The target was a CGCGG family rSAM-modified RiPP protein from an unclassified Natrinema, possibly a single domain of it. The site comprised the loop bearing the CGCGG motif, the neighboring strands, and nearby loop and helix residues.

Target sequence: MTQDVSGVEPVTRSQHDASWSANLEGPEHAADRDLLLEQAKDAIDATADGFHVNLVTHGDHGHPETYLWDELEAAFDGIRLEYVDRCGCGGHVTRVHVGGE

Starting antibody Fv: VH: EVQLLESGGGLVQPGGSLRLSCAASGFTLSDYGMSWVRQAPGKGLEWVSAINYYDGNTYYADSVKGRFTISRDNSKNTLYLQMNSLRAEDTAVYYCARYSLDSINGFDLWGRGTLVTVSS VL: QSVLTQPPSVSAAPGQKVTISCSGSSSNSLDGDVSWYQQLPGTAPKLLIYDNSERPSGIPDRFSGSKSGTSATLGITGLQTGDEADYYCGTLDFSRKAYVFGGGTKLTVL

Computed backbone of the complex, before any changes:
Amino acid sequence: MTQDVSGVEPVTRSQHDASWSANLEGPEHAADRDLLLEQAKDAIDATADGFHVNLVTHGDHGHPETYLWDELEAAFDGIRLEYVDRCGCGGHVTRVHVGGE
Amino acid sequence: EVQLLESGGGLVQPGGSLRLSCAASGFTLSDYGMSWVRQAPGKGLEWVSAINYYDGNTYYADSVKGRFTISRDNSKNTLYLQMNSLRAEDTAVYYCARYSLDSINGFDLWGRGTLVTVSS
Amino acid sequence: QSVLTQPPSVSAAPGQKVTISCSGSSSNSLDGDVSWYQQLPGTAPKLLIYDNSERPSGIPDRFSGSKSGTSATLGITGLQTGDEADYYCGTLDFSRKAYVFGGGTKLTVL
């Protein structure tokens, strides 16, 4: 469990020892890209090596490649990003593989 | 109070067509991902189709692809499922379901369902 | 065949505890978060658990969920006769661009 000292509420209070999804698609994320970015980083920090987290970002920000991916790659070594299409239930999905996968 | 109400089910012959409607009240339909989920008599749930809230793209289960079309009419706050080339295996109760934006993979609102029977 | 595997049935007496499993397959490793749905006889499904372990408002805490690896579990303690229902897990299937449900588990309270 990691508490972010920046004052931004973390997206999860648990360490995830399995692959999971972080909900970054709420109205607060639509309204606040910096919150979305910080919680994306929290989600990656909370993901065990050898697993992935799906970052589900609000559609209003457009494709995450344009505003999110460079920030994540700058913040973390040893991650691999891919865009994942999904059913039309919600926003964009970036799958982040932690620990070199 | 938020609710979904399906209509338009009935008896139809194989090869026929039917259009289902799902009227939303208490919320704006186009703010949410929406899906159709069906359940054949005595069987489990099967996801059928979805429409995306931000770009309107549509998605279909392989079993219905090319035969069913999901759409919405924002002025009527109503979701539709156009079903063509119906087969006996399409016999089911069809539910309209709203995808929660508070959850990544949960349908938090369901209608009562409408029965479609495909029989000779 | 369901992409997600659930036991077809489970049973227990009132007051007891049961668990219902939901396992991924070679075609879906359960890499998305899991929801659970309760379907009482003759009714529409109702969201019971979302995001692996979260309860919507109005769902009692004797219902719980967890996920580990490629498997998820619904736990029900203090069983009541009103819990007799079909239970389904559900998740996004990213490779199929679809939502998928498990085959369902019939809970009988004896």

Binder residues are marked HC (heavy chain) or LC (light chain) and numbered sequentially along each chain; unmarked residues belong to the target. All structures were modelled and all effects on binding were predicted from them, with nothing measured. Each variant was made from the baseline, the best design up to that point, and compared with it.

HC Y53G in CDR-H2, together with LC D31A and LC D33Y in CDR-L1, ranked far worse than the starting design. HC Y53 had hydrogen-bonded to E25 and the G59 backbone while resting against H58 and G90. LC D31 had formed a salt bridge with R95, and LC D33 had only grazed S21. The variant could not be placed reliably. Losing the ring and the charge pair was a plausible cause, though their effects could not be separated.

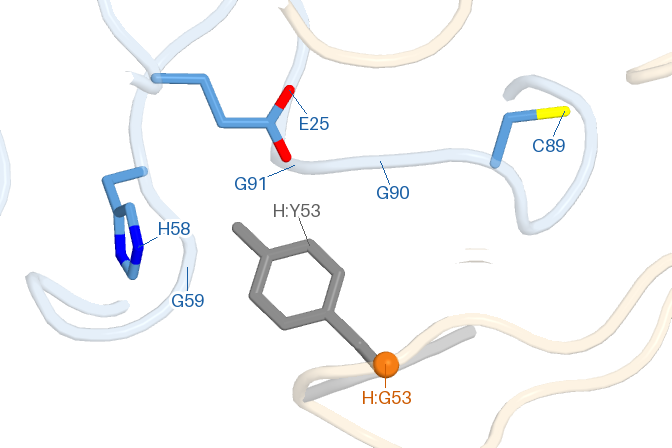
HC Y53G overlaid on the baseline pose near E25, H58, G59 and G90, with the old side chain gray, the new residue orange and target residues blue. Each close-up shows one of several predicted models, with close polar atoms joined by dashes; the text goes by what most predictions agree on, which may be fewer bonds.

Predicted affinity decreased with HC L101F and HC S103I in CDR-H3. HC L101 had lain against E25 and hydrogen-bonded to N23 through its backbone, while HC S103 had brushed N23. No dependable pose emerged, so it was only an inference that the loop, as it stood, accommodated the bulkier side chains poorly.

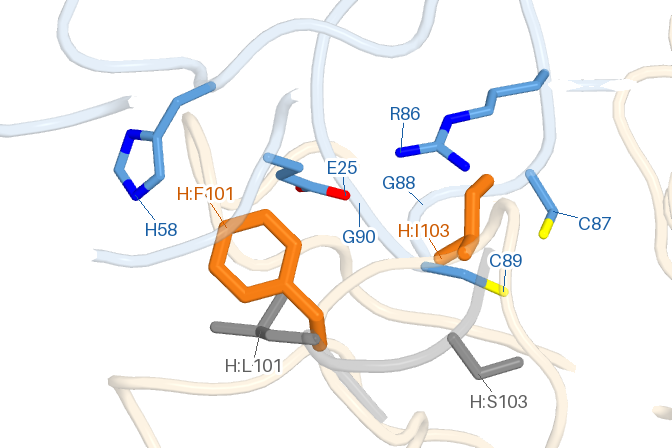
HC L101F and HC S103I overlaid on the baseline pose near E25, H58 and R86 to G90.

A variant combining HC Y54P in CDR-H2 with LC D31T and LC G32P in CDR-L1 ranked far worse. The HC Y54 ring had covered G59, G91 and H92, whereas LC G32 had no consistent partner. The new binding mode was uncertain. Threonine could not replace the charge facing R95, and the prolines may have distorted both loops.

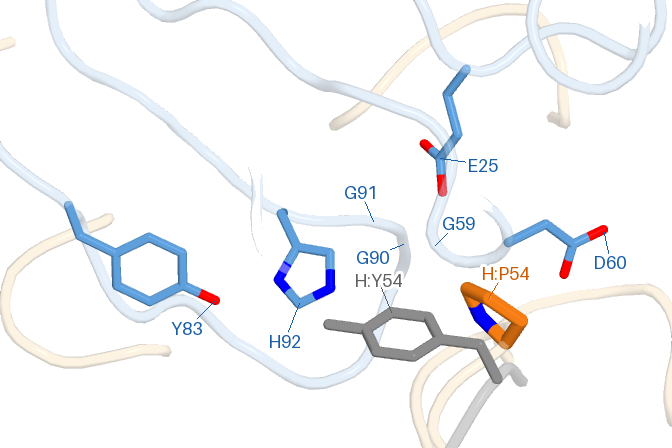
HC Y54P overlaid on the baseline pose near G59, G91 and H92.

HC Y54F and the CDR-L3 mutation LC F94N left predicted affinity about unchanged, and neither was kept. Phenylalanine retained the tyrosine's contacts and added G90, suggesting that the hydroxyl was dispensable here. LC F94 had leaned on V84 and R86; asparagine met V84 and D85 and hydrogen-bonded to the D85 backbone. As the pose shifted, LC D33 paired with R95, HC I104 moved from S21 and N23 to N54 and V93, and HC D102 lost its backbone bond to N23. Gains and losses apparently balanced.

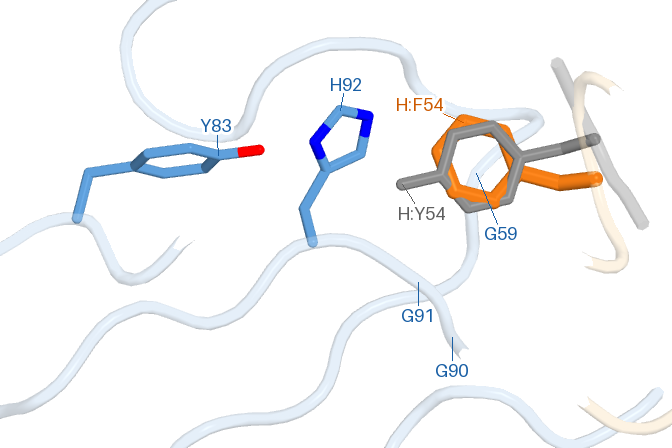
HC Y54F beside G59, G90, G91 and H92.

With LC G32Y in CDR-L1 and LC L92D in CDR-L3, the design ranked about the same, so the baseline stood. The new tyrosine reached N54, V56 and V93 on the strands, and the aspartate exchanged leucine's contact with R86 for a hydrogen bond to the G88 backbone. The binder shifted, gaining a salt bridge from HC D55 to R86 but separating HC W47 from C87 and HC N52 from G88. New contacts thus seemed to come at the expense of old ones.

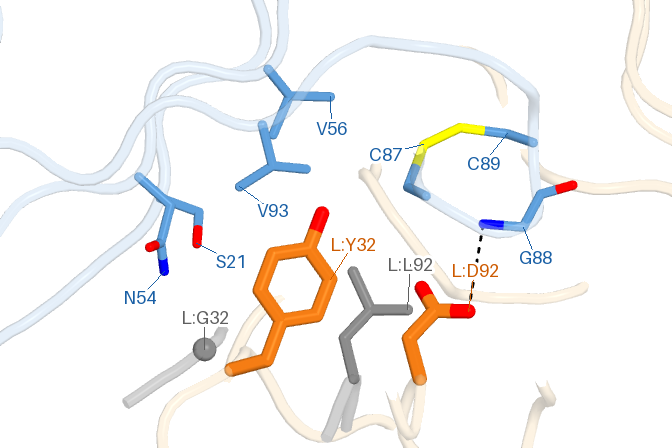
LC G32Y and LC L92D with N54, V56, V93 and C87 to C89.

HC A50L and HC Y59L, both in CDR-H2, sharply decreased predicted affinity. HC A50 had sat just within reach of C89, and HC Y59 had stretched along R86, C87 and G88. The modelling gave no trustworthy pose. Leucine may have been too large for the first position and a poor substitute for a flat ring at the second.

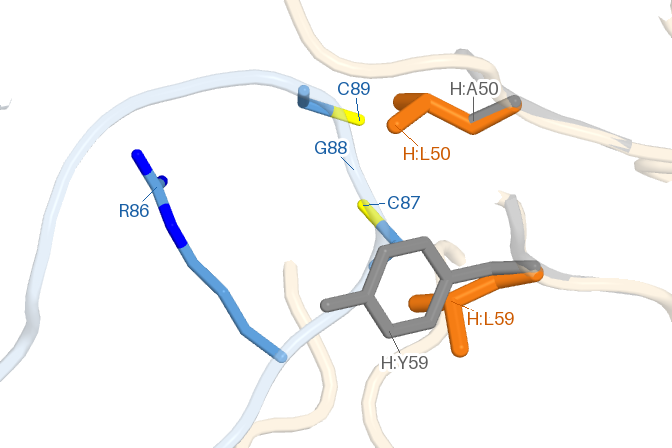
HC A50L and HC Y59L overlaid on the baseline pose beside R86 to C89.

The pairing of HC Y99H in CDR-H3 with LC A98R in CDR-L3 ranked worse. HC Y99 had pressed against C89, and LC A98 had lightly touched C87. The new contacts were unresolved, but a smaller, more polar ring and a long charged side chain could both have been poor neighbors for the fairly nonpolar cysteines.

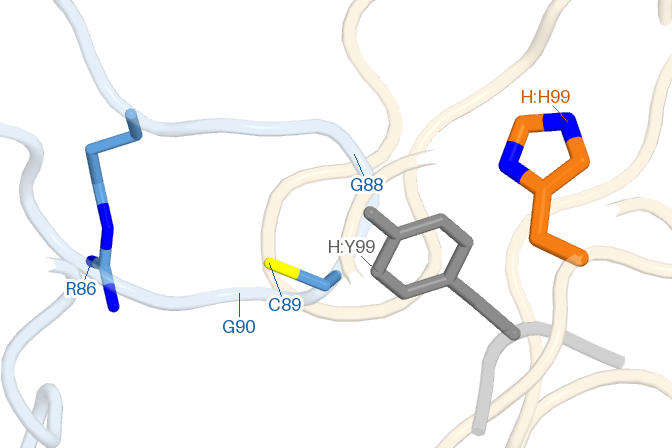
HC Y99H near R86, G88, C89 and G90.

When HC A50I was combined with LC L92F, the design ranked far worse. The original residues had bordered the same target loop, HC A50 near C89 and LC L92 against R86. No convincing pose was found. Both mutations added bulk, so crowding was a reasonable guess, consistent with the variant containing HC A50L.

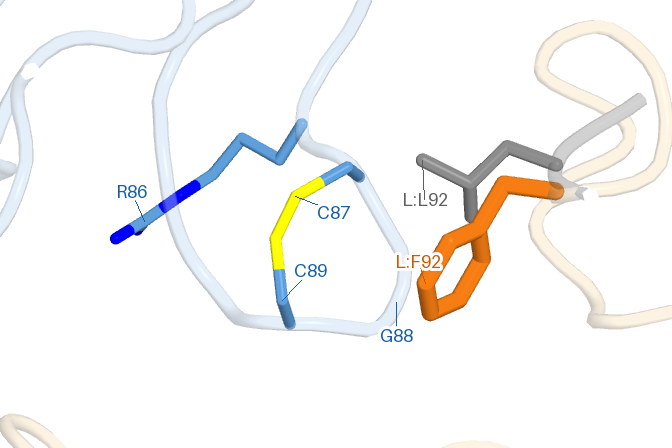
LC L92F beside R86, C87, G88 and C89.

Predicted affinity decreased greatly with HC N52H in CDR-H2, HC S103Q in CDR-H3 and LC L30A in CDR-L1. HC N52 had rested on G88, with a hydrogen bond joining their backbones. HC S103 had scarcely met N23, and LC L30 had no stable target contact. Histidine may have crowded the target loop, but without a reliable pose the cause stayed open.

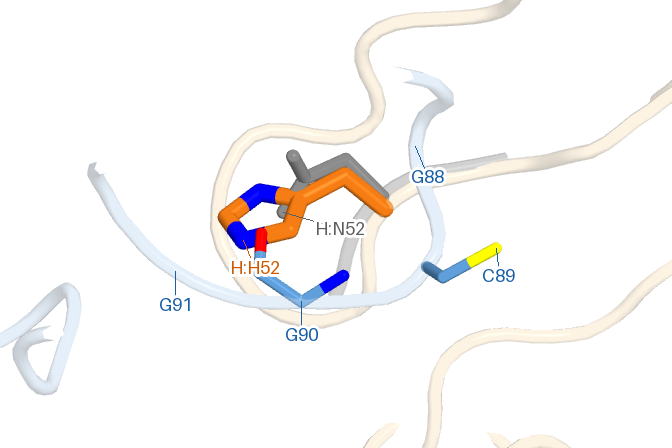
HC N52H overlaid on the baseline pose next to G88 to G91.

HC Y99L, HC L101F and LC F94Y together ranked worse. These positions had contacted C89, the N23 and E25 patch, and V84 and R86, respectively. Where their replacements sat was unclear. Removing the ring beside C89 could have contributed, as with HC Y99H, although neither variant isolated that change.

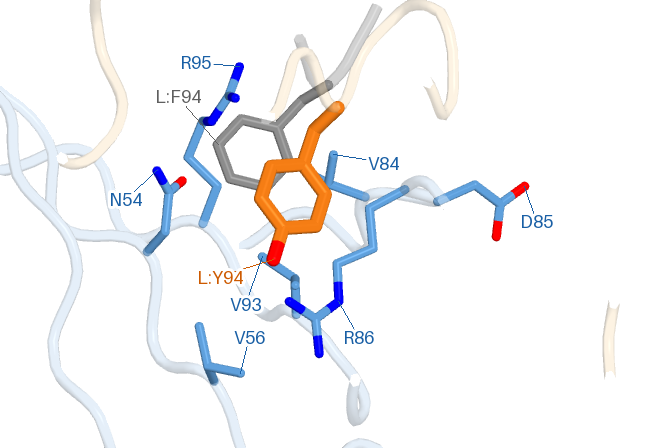
LC F94Y overlaid on the baseline pose among N54, V84, R86 and V93.

The adjacent CDR-H3 mutations HC L101F, HC D102G and HC S103I increased predicted affinity, and this variant became the baseline. The contacts did not explain the gain. HC residues 101 and 102 lost their backbone bonds to N23, leaving phenylalanine skimming E25 and G26 and glycine skimming N23 and E25. HC I103 had no consistent partner, and the bond between the HC N52 and G88 backbones also disappeared. However, HC L101F and HC S103I had ranked worse without HC D102G, so the glycine made the difference in this setting. It may have freed the loop to fit its larger neighbors, or removed an unfavorable charge near E25.

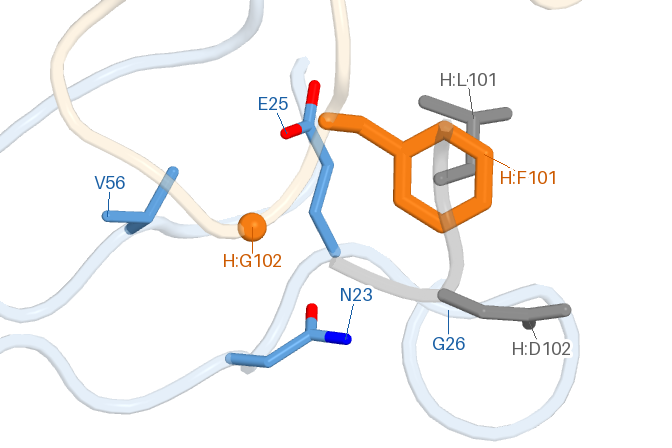
HC L101F and HC D102G near N23, E25, G26 and V56.

Adding HC N52S and LC D33N gave a design that ranked better, and both were carried forward. HC N52 had contacted G88 and hydrogen-bonded to its backbone; the smaller serine settled against C89 instead. LC D33 had no steady contact in this baseline, whereas asparagine lay against S21 and bonded to its backbone, plausibly because an amide can donate a hydrogen bond where a carboxylate cannot. Elsewhere, HC D55 paired with R86, HC Y53 reached C89 and LC D31 reached H52, while HC Y54 left G91 and LC F94 left R86. Either mutation could have driven the gain.

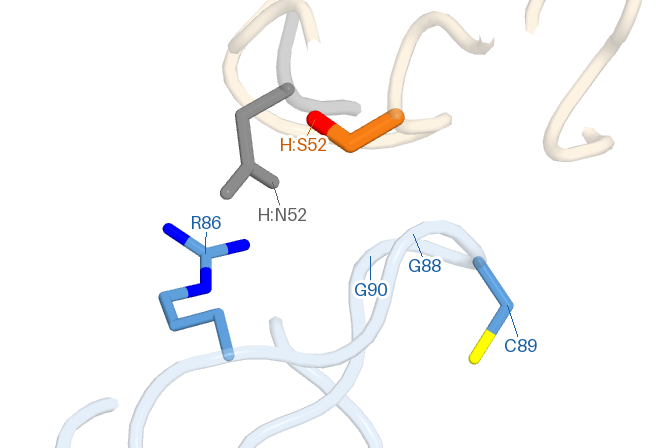
HC N52S beside R86, G88, C89 and G90.

With HC F101W and HC I104V in CDR-H3, predicted affinity increased, making this the new baseline. Tryptophan kept the contact that phenylalanine had by then made with P27, and its backbone hydrogen-bonded to N23. HC I104 had only grazed N23, while the shorter valine nestled against both S21 and N23. Together they appeared to seat the loop more closely, although HC Y53 lost touch with C89.

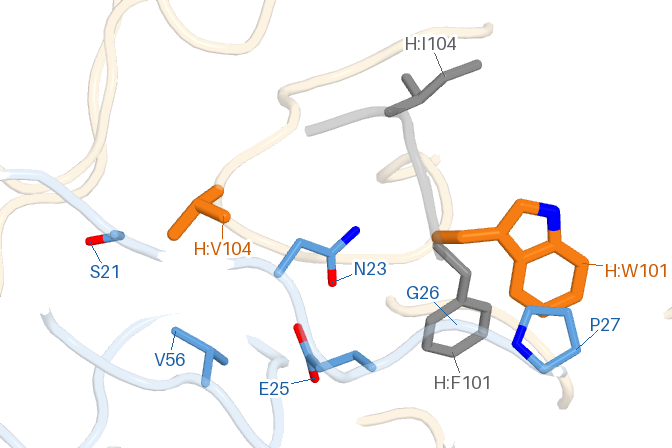
HC F101W and HC I104V with S21, N23, E25 and P27.

The reversion HC W101F, accompanied by LC N33S, ranked far worse. Phenylalanine lay on N23 and E25, without tryptophan's P27 contact or backbone bond to N23. Serine still hydrogen-bonded to S21 but lacked asparagine's close packing. The pose shifted, pulling HC Y99 and HC I103 off C89 and breaking a backbone bond from HC I103 to E25. New bonds from HC N105 to S21 and LC D31 to H52 evidently did not compensate.

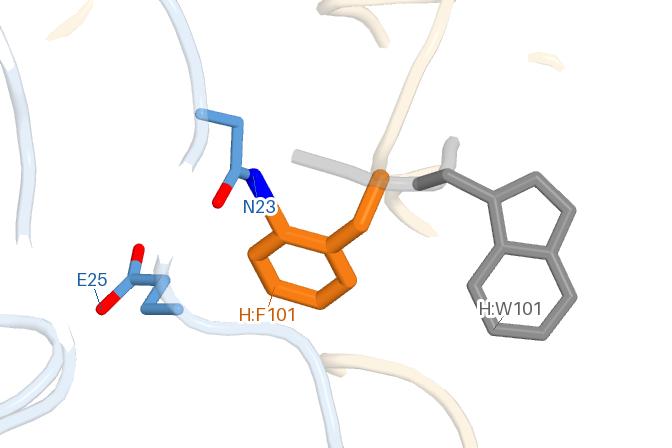
HC W101F near N23 and E25, with the baseline binder overlaid on the variant's pose.

HC Y99I with LC D31Q caused a large decrease in predicted affinity. Isoleucine gave up the tyrosine's hold on C89 and hardly reached G88. LC D31 had become a hub, touching S19, hydrogen-bonding with S21, H52 and N54, and forming a salt bridge with R95. The longer, neutral glutamine managed only contact with H52 and a hydrogen bond to R95. Bonds from HC S52 to C89 and HC I103 to E25 were lost too, as was the HC V104 contact with N23, suggesting a broad loosening.

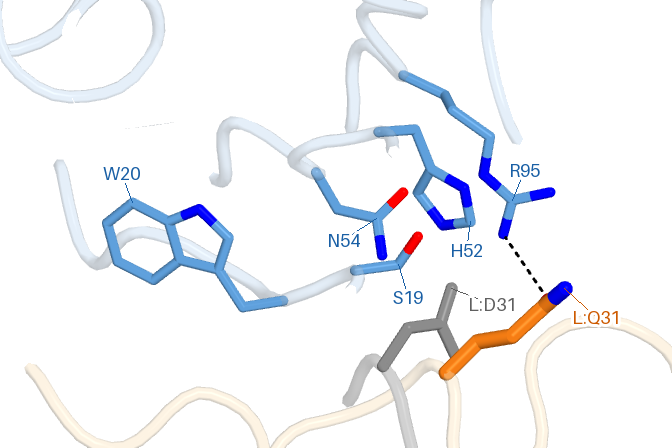
LC D31Q among S19, W20, H52, N54 and R95.

A variant carrying HC Y54E and LC F94D ranked far worse. In the baseline, HC Y54 had lain against G59 and R86 and hydrogen-bonded to the latter, while LC F94 had covered N54, V84, C87 and V93. The variant had no well-defined pose. Both rings were gone, and placing a carboxylate on the largely nonpolar patch around the valines was probably costly.

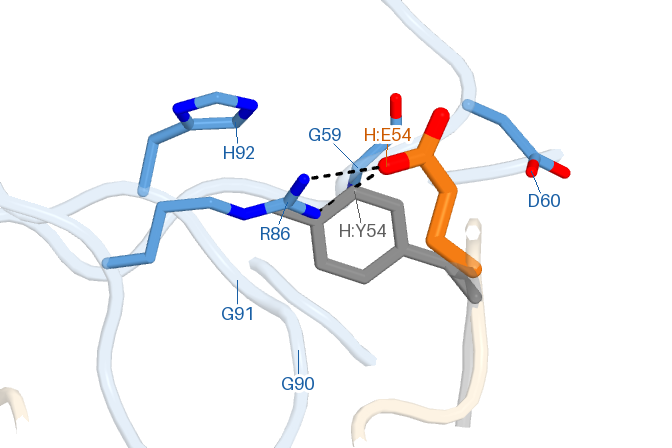
HC Y54E near G59, D60, R86 and H92.

The best design overall carried HC N52S, HC L101W, HC D102G, HC S103I, HC I104V and LC D33N. It ranked far better than the start, and its interface was predicted with confidence.

Final design: VH: EVQLLESGGGLVQPGGSLRLSCAASGFTLSDYGMSWVRQAPGKGLEWVSAISYYDGNTYYADSVKGRFTISRDNSKNTLYLQMNSLRAEDTAVYYCARYSWGIVNGFDLWGRGTLVTVSS VL: QSVLTQPPSVSAAPGQKVTISCSGSSSNSLDGNVSWYQQLPGTAPKLLIYDNSERPSGIPDRFSGSKSGTSATLGITGLQTGDEADYYCGTLDFSRKAYVFGGGTKLTVL

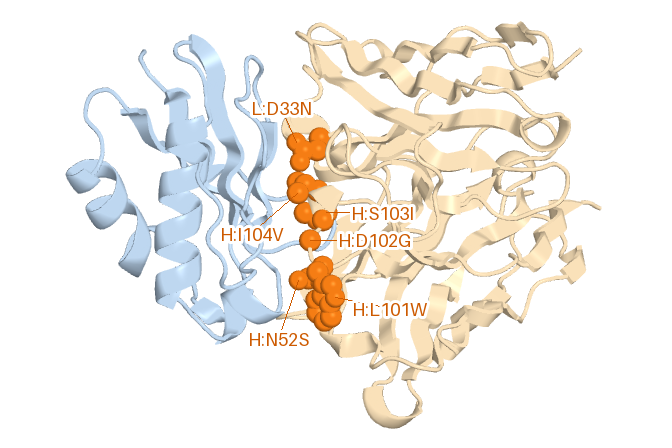
The whole final complex, with the target pale blue, the binder pale orange and side chains that differ from the start as orange spheres.

The predictions favored a binder that enclosed the C87 to G90 loop with aromatic and nonpolar side chains: HC Y53, HC Y59, HC Y99, HC I103 and LC L92, alongside a small HC S52. In CDR-H3 they favored a large ring at HC 101 against P27, glycine at HC 102, and a compact valine at HC 104 against S21 and N23. Polar partners completed the interface, with LC N33 at the S21 backbone, HC Y53 at E25, and complementary charges from LC D31 to R95, HC D55 to R86 and LC K97 to D85. HC Y54 and LC F94 supplied further ring contacts, although phenylalanine and asparagine, respectively, were tolerated together in the starting design.

The predictions disfavored bulk at HC 50, replacing the tyrosines at HC 53, HC 59 or HC 99, removing the charge at LC 31, proline at HC 54 or LC 32, and acidic residues at HC 54 and LC 94. Because every variant combined mutations, these preferences applied most firmly to the combinations tried, and only HC D102G was isolated by a direct comparison.